# Designing a minibinder for an AP complex sigma subunit

The target is AP complex subunit sigma from Mesangiospermae.

Target sequence: MTIRFVLFVNKQGQTRLAQYYEHLSLDERRALEGEIVRKCLARTDQQCSFVEHRNYKVVYRRYASLFFLVGVDNDENELAILEFIHLLVETMDRHFGNVCELDIMFHLEKVHFMLEEMVMNGCIVETSKQNILAPIQLMEKTS

Starting minibinder: GPERALRRLMRAARRLNRLIQEAAKGPVTARQRRQVRRGFRRAERALDRFDRALGDDDSYRGVFLMMLVIFIRYQAIMAQ

Predicted starting complex, target first:
């Protein structure tokens, strides 16, 4: 399974968090995000689906007015990507207890750390919530 | 500016989060379901206003992470 990017998008199509696992120029990123987001938002009547764009497949999940998009190689299994999204969501839910604490609003890097534990060179290498979180929790204790 | 919209969003988010946490302690009652849904709509409107006030500024990405986690939890509690 090769993940190319992970995006958070609001319903206006603005990217609020982006993690790329491949090299794209800024122009390429802007064009990709604009086209993919438009396609995903237009498919709201299907609830959960994927779209193909050039040599990418984009699998997405909607969480109220926010959208989680994962770009992968065209030959990847969509169900496996949906499980990856589920894993990330459950890991964030487990880690971020009281999310309204001011400190958590400034620890955006923790989602990047979760993604780094889960994905290496575009390949999923860790699927245990406990193993994803252990290094992050250890870092917090030694800080 | 976005600071006023942020304060309004934080109030709505904290209220919604409290309603969700309370509803999660046991079986979700019809009254709690209505309260959580109302709190969600207020938070969603506040987020929409904050998004418009913020525009392309990405200085507040942590706020959107917070809202994502709250909305994940909202969907889970409402699916019960």
């Amino acid at each position: 399974m090769t993940i190319r990017f992970v995006l958070f998008v609001n319903k206006q199509g603005q990217t609020r968090l982006a993690q790329y696992y491949e090299h794209l120029s800024l122009d390429e990123r802007r064009a990709l995000e604009g086209e993919i987001v438009r396609k995903c938002l237009a498919r709201t009547d299907q609830q959960c689906s994927f779209v193909e764009h050039r040599n990418y497949k984009v699998v997405y999940r909607r969480y109220a007015s926010l959208f989680f998009l994962v770009g992968v190689d065209n030959d990847e299994n969509e169900l496996a990507i949906l499980e990856f999204i589920h894993l990330l969501v459950e890991t964030m839910d487990r880690h971020f207890g009281n999310v309204c604490e001011l400190d958590i609003m400034f620890h955006l890097e923790k989602v990047h750390f979760m993604l780094e534990e889960m994905v290496m060179n575009g390949c999923i290498v860790e699927t245990s919530k406990q193993n994803i979180l252990a290094p992050i929790q250890l870092m917090e204790k030694t800080s | 500016g976005p600071e006023r919209a942020l304060r309004r969003l934080m109030r709505a988010a904290r209220r919604l989060n409290r309603l969700i946490q309370e509803a999660a302690k046991g079986p979700v009652t019809a009254r709690q379901r209505r309260q959580v849904r109302r709190g969600f709509r207020r938070a969603e409107r506040a987020l929409d206003r904050f998004d418009r006030a913020l525009g392309d500024d990405d200085s507040y990405r942590g706020v959107f992470l917070m809202m994502l986690v709250i909305f994940i939890r909202y969907q889970a509690i409402m699916a019960q």

All structures and binding outcomes here are computed predictions, and none comes from an experiment.

## Helices 2 and 3 along the target's Tyr63 to Leu66

The first candidate combines Glu44Asn, Asp56Glu, Arg61Asp and Phe71Arg. In the starting binder, Glu44 hydrogen-bonds to target Ser65, Asp56 grazes target Gln14, Arg61 lies against target Arg16 and Leu108, and Phe71 covers target Ala64 and Leu66. By the model, the candidate is less likely to bind than its parent, the best design so far. It has no reliable docked position, and no single substitution can be blamed.

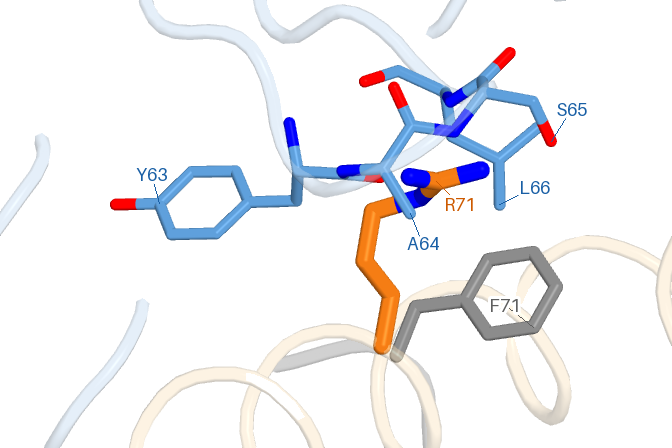
Phe71Arg overlaid on the parent's pose near target Tyr63 to Leu66, with the old side chain gray, the new one orange and target residues blue. Throughout, dashed lines are the polar contacts of just the one model drawn; only those that persist from model to model count as bonds in the text.

Phe71Ala alone removes the ring that rests on target Ala64 and Leu66. Predicted binding becomes less likely, and the model cannot place the binder with confidence. The ring probably supplies hydrophobic contact that a methyl group cannot.

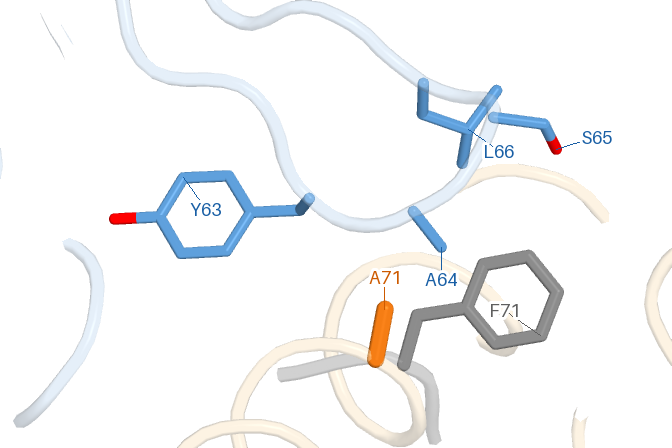
Phe71Ala beside target Tyr63, Ala64, Ser65 and Leu66.

Next come Met67Arg and Leu68Tyr. Binder Met67 only brushes target Leu66, while Leu68 nestles among target Phe8, Tyr63 and Leu66. The model rates the pair less likely to bind, so the start remains the parent. No dependable pose emerges, though crowding by the larger, more polar tyrosine is one possible cause.

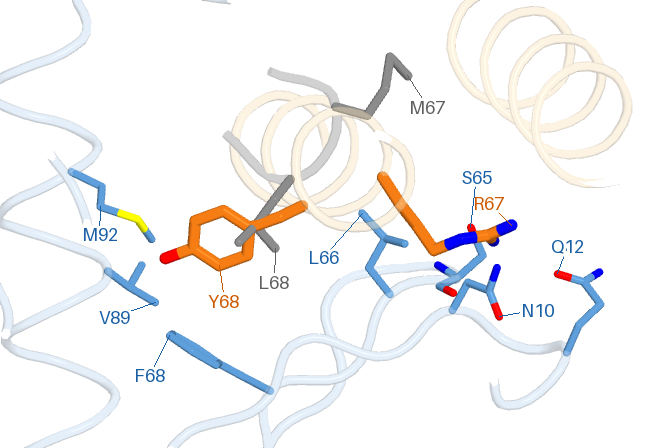
Met67Arg and Leu68Tyr overlaid on the parent's pose, near target Leu66, Phe68, Val89 and Met92.

## Around the target's Asn10 and Arg16

Asp51Ala replaces a helix 2 residue that hydrogen-bonds to target Asn10 and forms a salt bridge with target Arg16. This candidate is far more likely to bind, by the model, and becomes the parent. The alanine makes only glancing contact, but binder Asp48 gains a salt bridge with target Lys11, and binder Phe64 reaches target Phe8. Perhaps stripping water from the aspartate costs more in this setting than its bonds repay.

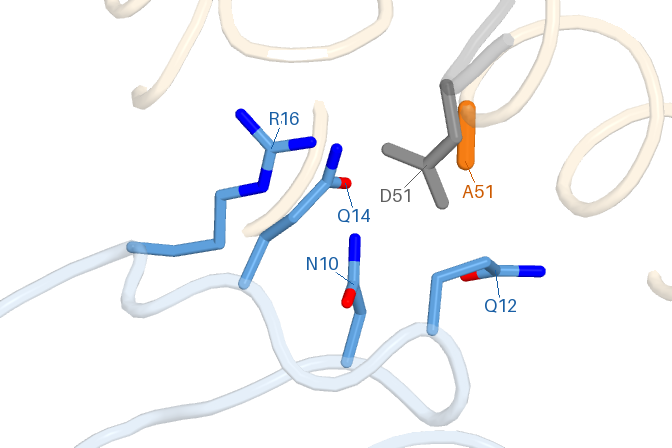
Asp51Ala among target Asn10, Gln12, Gln14 and Arg16.

Arg61Ala and Phe64Tyr alter two helix 3 residues that flank target Arg16, the first also meeting target Leu108 and the second target Phe8. The model finds binding less likely. Ala61 keeps only faint contact, and Tyr64 adds target Asn10. Either the lost arginine surface or a partly buried hydroxyl could be responsible.

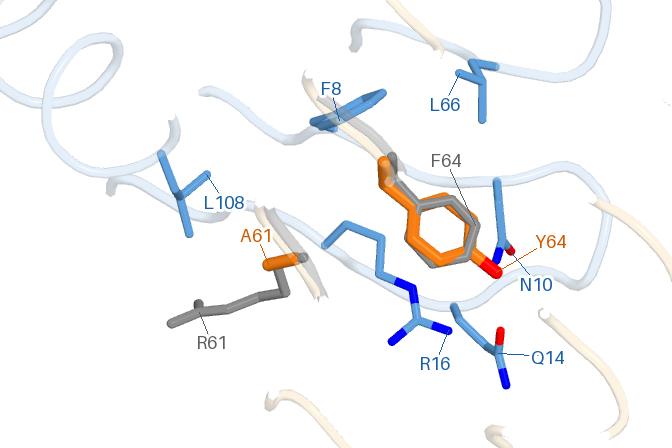
Arg61Ala and Phe64Tyr with target Phe8, Asn10, Arg16 and Leu108.

## The edges of the hydrophobic patch

Leu47Ile reshapes the helix 2 side chain that leans on target Leu66. The result is less likely to bind in the prediction. Isoleucine touches the same residue, so the contacts do not explain the drop.

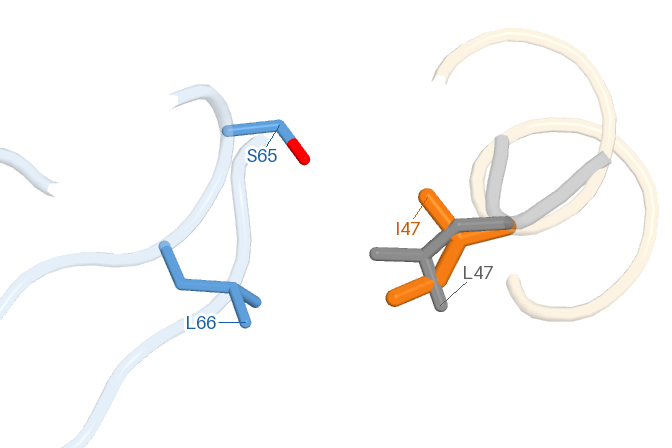
Leu47Ile next to target Ser65 and Leu66.

Gly62Asn adds a side chain where helix 3 skims target Ile104 and Met105. By the model, this makes binding less likely, although the asparagine hydrogen-bonds to the backbone of target Ile104. That bond may not cover the cost of confining a polar group.

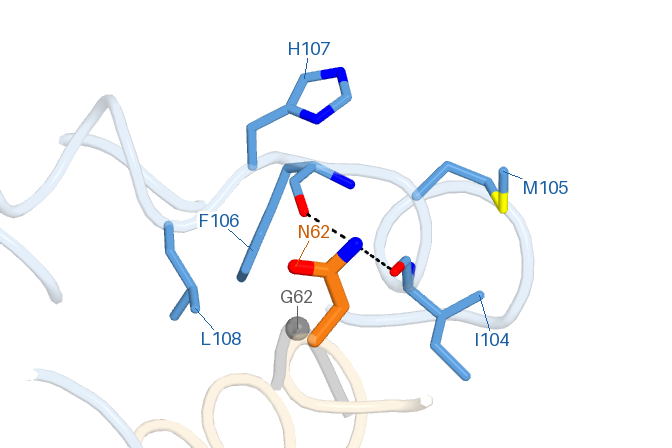
Gly62Asn facing target Ile104 through Leu108.

Gln75Met swaps the binder amide beside target Tyr63 for a nonpolar chain of similar length. The candidate is predicted to be far less likely to bind, and its placement is uncertain. In some other candidates Gln75 hydrogen-bonds to the target backbone, which suggests that its polar tip matters.

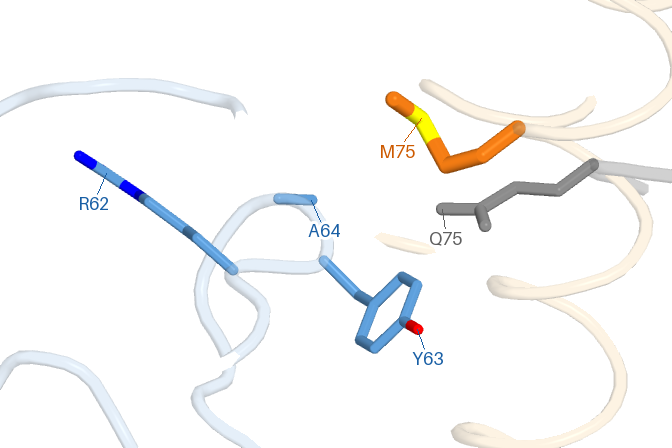
Gln75Met near target Arg62, Tyr63 and Ala64.

Ile72Ala and Ala76Arg lie a turn apart on helix 3. Ile72 contacts target Tyr63 and Val89, whereas Ala76 has no lasting partner. Together they make binding more likely, by the model, and both are carried forward. Ala72 retains only target Tyr63, while Arg76 forms a salt bridge with target Asp93. The new charge pair plausibly outweighs the lost packing, though neither substitution is tested alone.

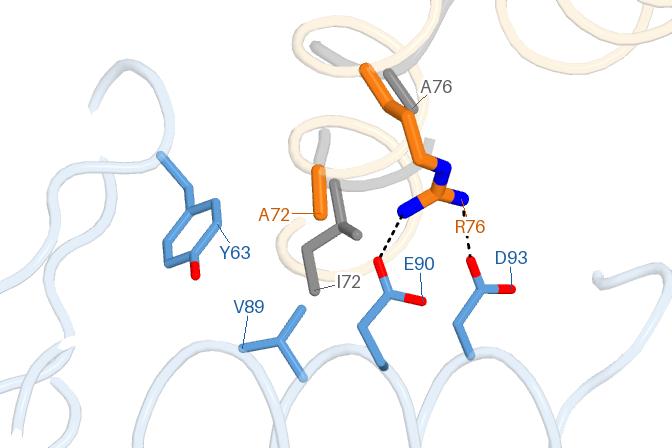
Ile72Ala and Ala76Arg with target Tyr63, Val89, Glu90 and Asp93.

## The binder's loop and neighboring helices

Ala51Asp puts the carboxylate back where alanine lightly touches target Asn10, Gln12 and Gln14. The model judges this far less likely to bind. The bonds to target Asn10 and Arg16 return, but binder Asp48 loses its salt bridge with target Lys11. This mirrors the earlier swap and suggests that the two arrangements compete.

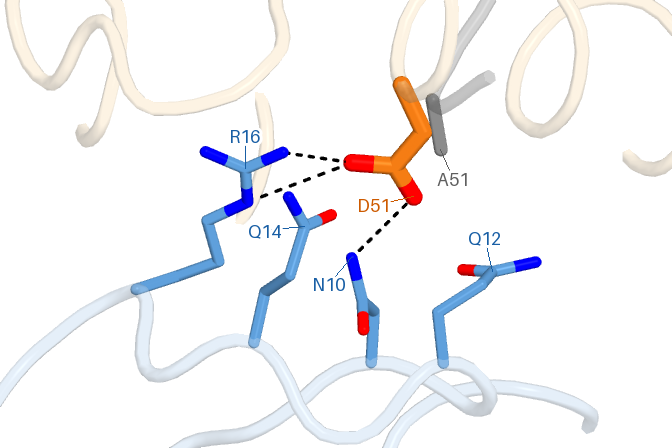
Ala51Asp beside target Asn10, Gln12, Gln14 and Arg16.

Arg61Asp reverses a binder charge next to target Arg16 and Leu108, and Phe64Trp enlarges the ring against target Phe8 and Arg16. Binding is predicted to be about as likely as before, and the parent stays. Asp61 pairs with target Arg16 and Trp64 spreads to target Asn10 and Leu66, but binder Leu47 and Leu68 both lose that leucine. The gains and losses may cancel.

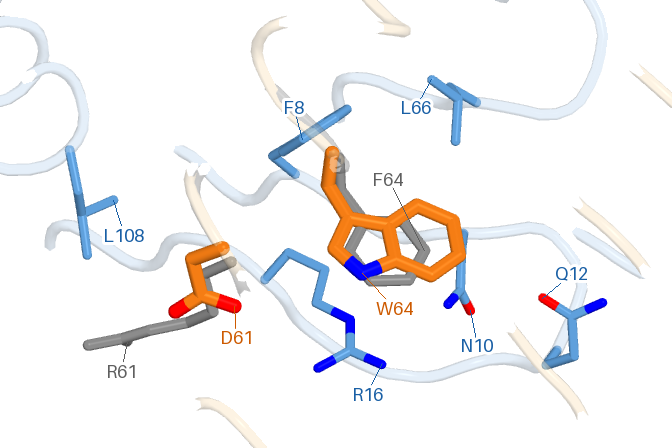
Arg61Asp and Phe64Trp among target Phe8, Asn10, Arg16, Leu66 and Leu108.

Another candidate joins Leu47Gln, at the contact with target Leu66, to Arg61Leu, at the contact with target Arg16 and Leu108. It is less likely to bind, according to the model. Binder Gln47 adds a hydrogen bond to target Ser65 and Leu61 adds target Phe8 and Leu17, while binder Leu65 loses target Leu108. A polar group on a greasy contact may hurt, as may the rearranged packing.

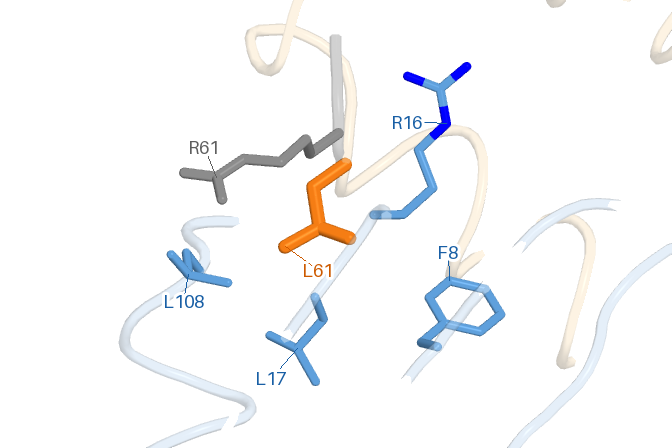
Arg61Leu with target Phe8, Arg16, Leu17 and Leu108.

Gly55Leu and Asp57Pro change the binder's loop, where Gly55 makes backbone hydrogen bonds to target Gln14 and Arg16, and Asp57 to target Arg16. The computed outcome is a design far less likely to bind. Leu55 has no consistent contact, and Pro57 merely grazes target Arg16. Both new residues restrict the backbone, probably disfavoring the shape those bonds need.

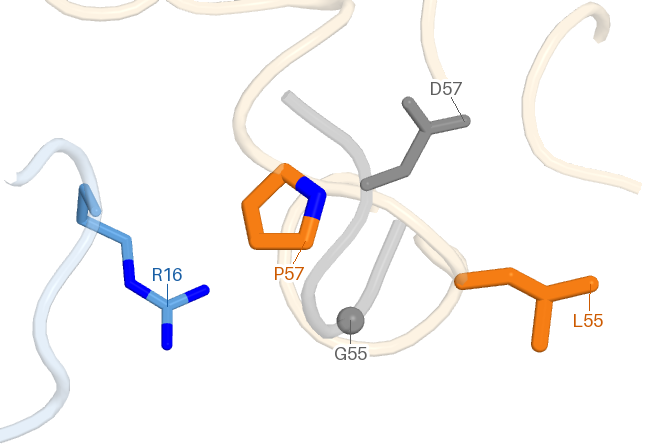
Gly55Leu and Asp57Pro near target Arg16, with the parent overlaid on the new pose.

Arg14Tyr, Leu54Ser, Asp57Leu and Val69Ala arrive together. In the parent, Arg14 rests on target Cys100, Leu54 brushes target Arg16, Asp57 makes its backbone bond to that arginine, and Val69 sits against target Met92, Asp93 and Phe96. The model considers binding far less likely. The binder shifts, Leu57 loses the backbone bond, and Ala69 keeps only target Met92. New helix 1 contacts with target Glu101 and Met105 apparently cannot compensate.

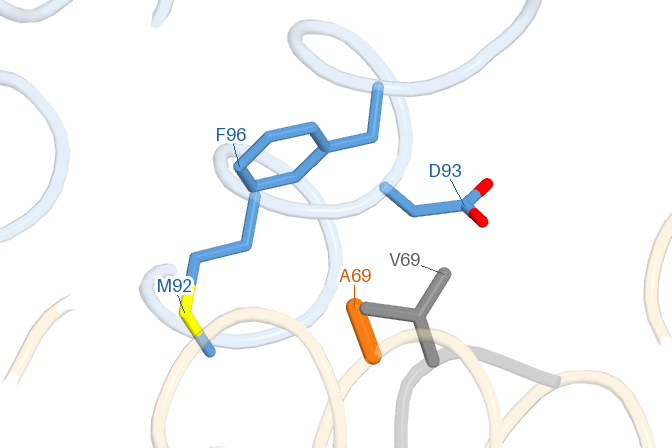
Val69Ala facing target Met92, Asp93 and Phe96.

The next set is Gln21His, Gly55Leu, Asp56Asn and Phe64Ser. Binder Gln21 and Asp56 skim target Asn98 and Gln14, respectively, Gly55 bonds to target Gln14 and Arg16, and Phe64 covers target Phe8 and Arg16. This candidate is far less likely to bind, by the model, and has no trustworthy pose. Losing the loop glycine and the aromatic ring is a plausible cause, but the effects cannot be separated.

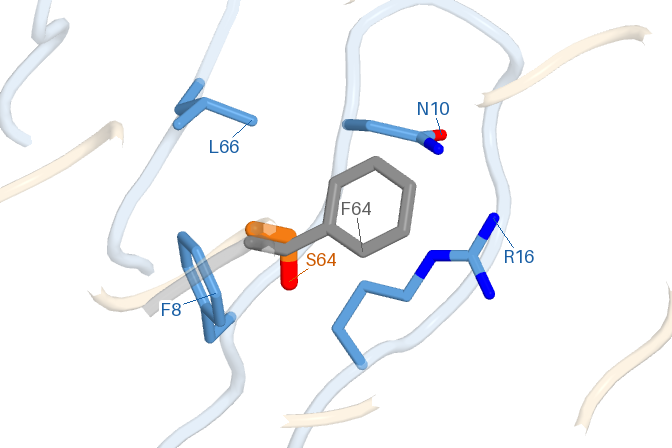
Phe64Ser overlaid on the parent's pose, near target Phe8, Asn10, Arg16 and Leu66.

## Helix 3 against the target's helices

Ala51Asp, Arg61Ala, Phe64His and Ala72Phe span much of the interface. The parent's Ala51 grazes target Asn10, its Arg61 and Phe64 flank target Arg16, and its Ala72 touches only target Tyr63. The model finds the combination more likely to bind, making it the new parent.

Binder Phe72 now reaches target His86, Val89, Glu90 and Asp93 as well. Asp51 regains its polar bonds, His64 hydrogen-bonds to target Arg16, and Ala61 stays against target Arg16 and Leu108. Since Asp51 alone is unfavorable, the broad ring contact may outweigh it, or its new neighbors may suit it better.

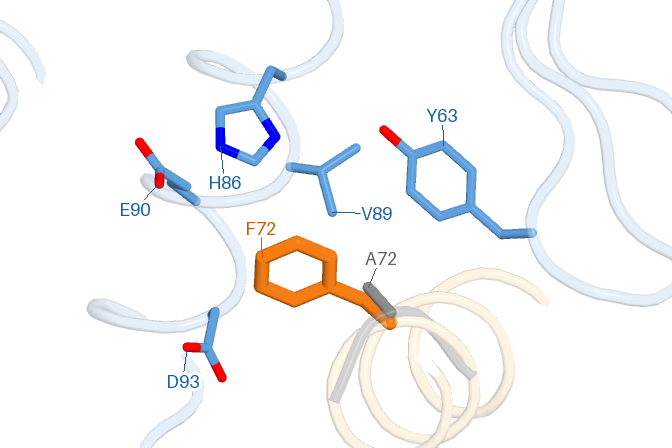
Ala72Phe among target Tyr63, His86, Val89, Glu90 and Asp93.

Leu65Val shortens a binder side chain lodged against target Phe8, Leu108 and Val111. Binding is more likely in the model, and the substitution is kept. Valine trades target Phe8 for Phe96 and His107, while binder Met10 and Met66 both gain target Ile104. The smaller residue may let the binder settle closer on this side.

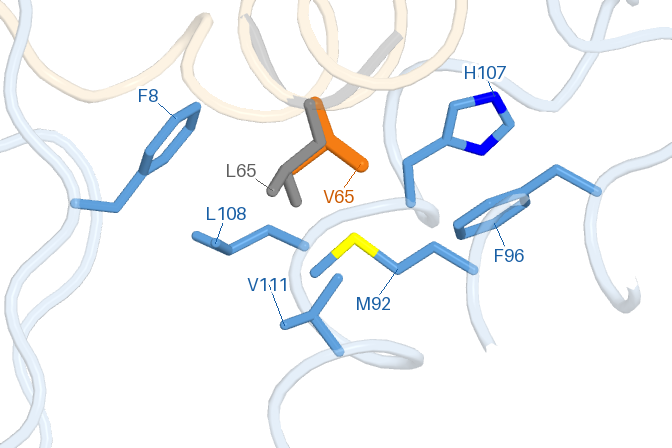
Leu65Val with target Phe8, Phe96, His107, Leu108 and Val111.

Arg73Tyr replaces a binder arginine that forms a salt bridge with target Asp93 and hydrogen-bonds to the backbone of target Asp93 and Gly97. By the model, the candidate is far less likely to bind. Tyrosine still hydrogen-bonds to target Asp93 but supplies neither the charge nor the backbone bonds, which probably explains the drop.

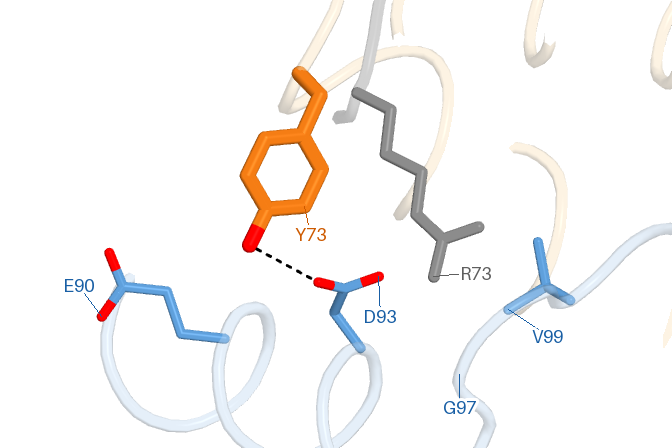
Arg73Tyr near target Glu90, Asp93, Gly97 and Val99.

## The whole interface

The best candidate is the one produced by Leu65Val, predicted to be far more likely to bind than the start. It carries Arg61Ala, Phe64His, Leu65Val, Ile72Phe and Ala76Arg, with position 51 back at aspartate.

Final minibinder: GPERALRRLMRAARRLNRLIQEAAKGPVTARQRRQVRRGFRRAERALDRFDRALGDDDSYAGVHVMMLVIFFRYQRIMAQ

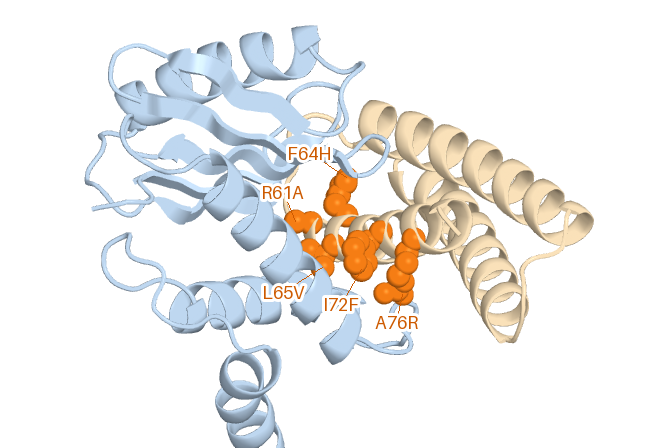
The final complex, with the target pale blue, the binder pale orange and side chains that differ from the start as orange spheres.

The predictions favor a binder whose helix 3 presents a closely fitted hydrophobic face. That means compact valines at 65 and 69, leucine at 68, and phenylalanines at 71 and 72 around target Tyr63. Polar residues border this face, with arginines at 73 and 76 pairing with target Asp93 and glutamine at 75 beside target Tyr63. Single substitutions support the choices at 65, 71, 73 and 75, while the others rest on combinations.

Elsewhere on the binder, the predictions favor leucine at 47, glycine at 62, and a loop whose Gly55 and Asp57 keep their backbone bonds to target Arg16. Position 51 prefers alanine when changed alone, although the best design holds aspartate alongside Ala61, His64 and Phe72. The changes to avoid are restricting the loop, removing the ring at 71, neutralizing 73 and making 75 nonpolar. An added hydrogen bond or salt bridge is not enough by itself to improve predicted binding.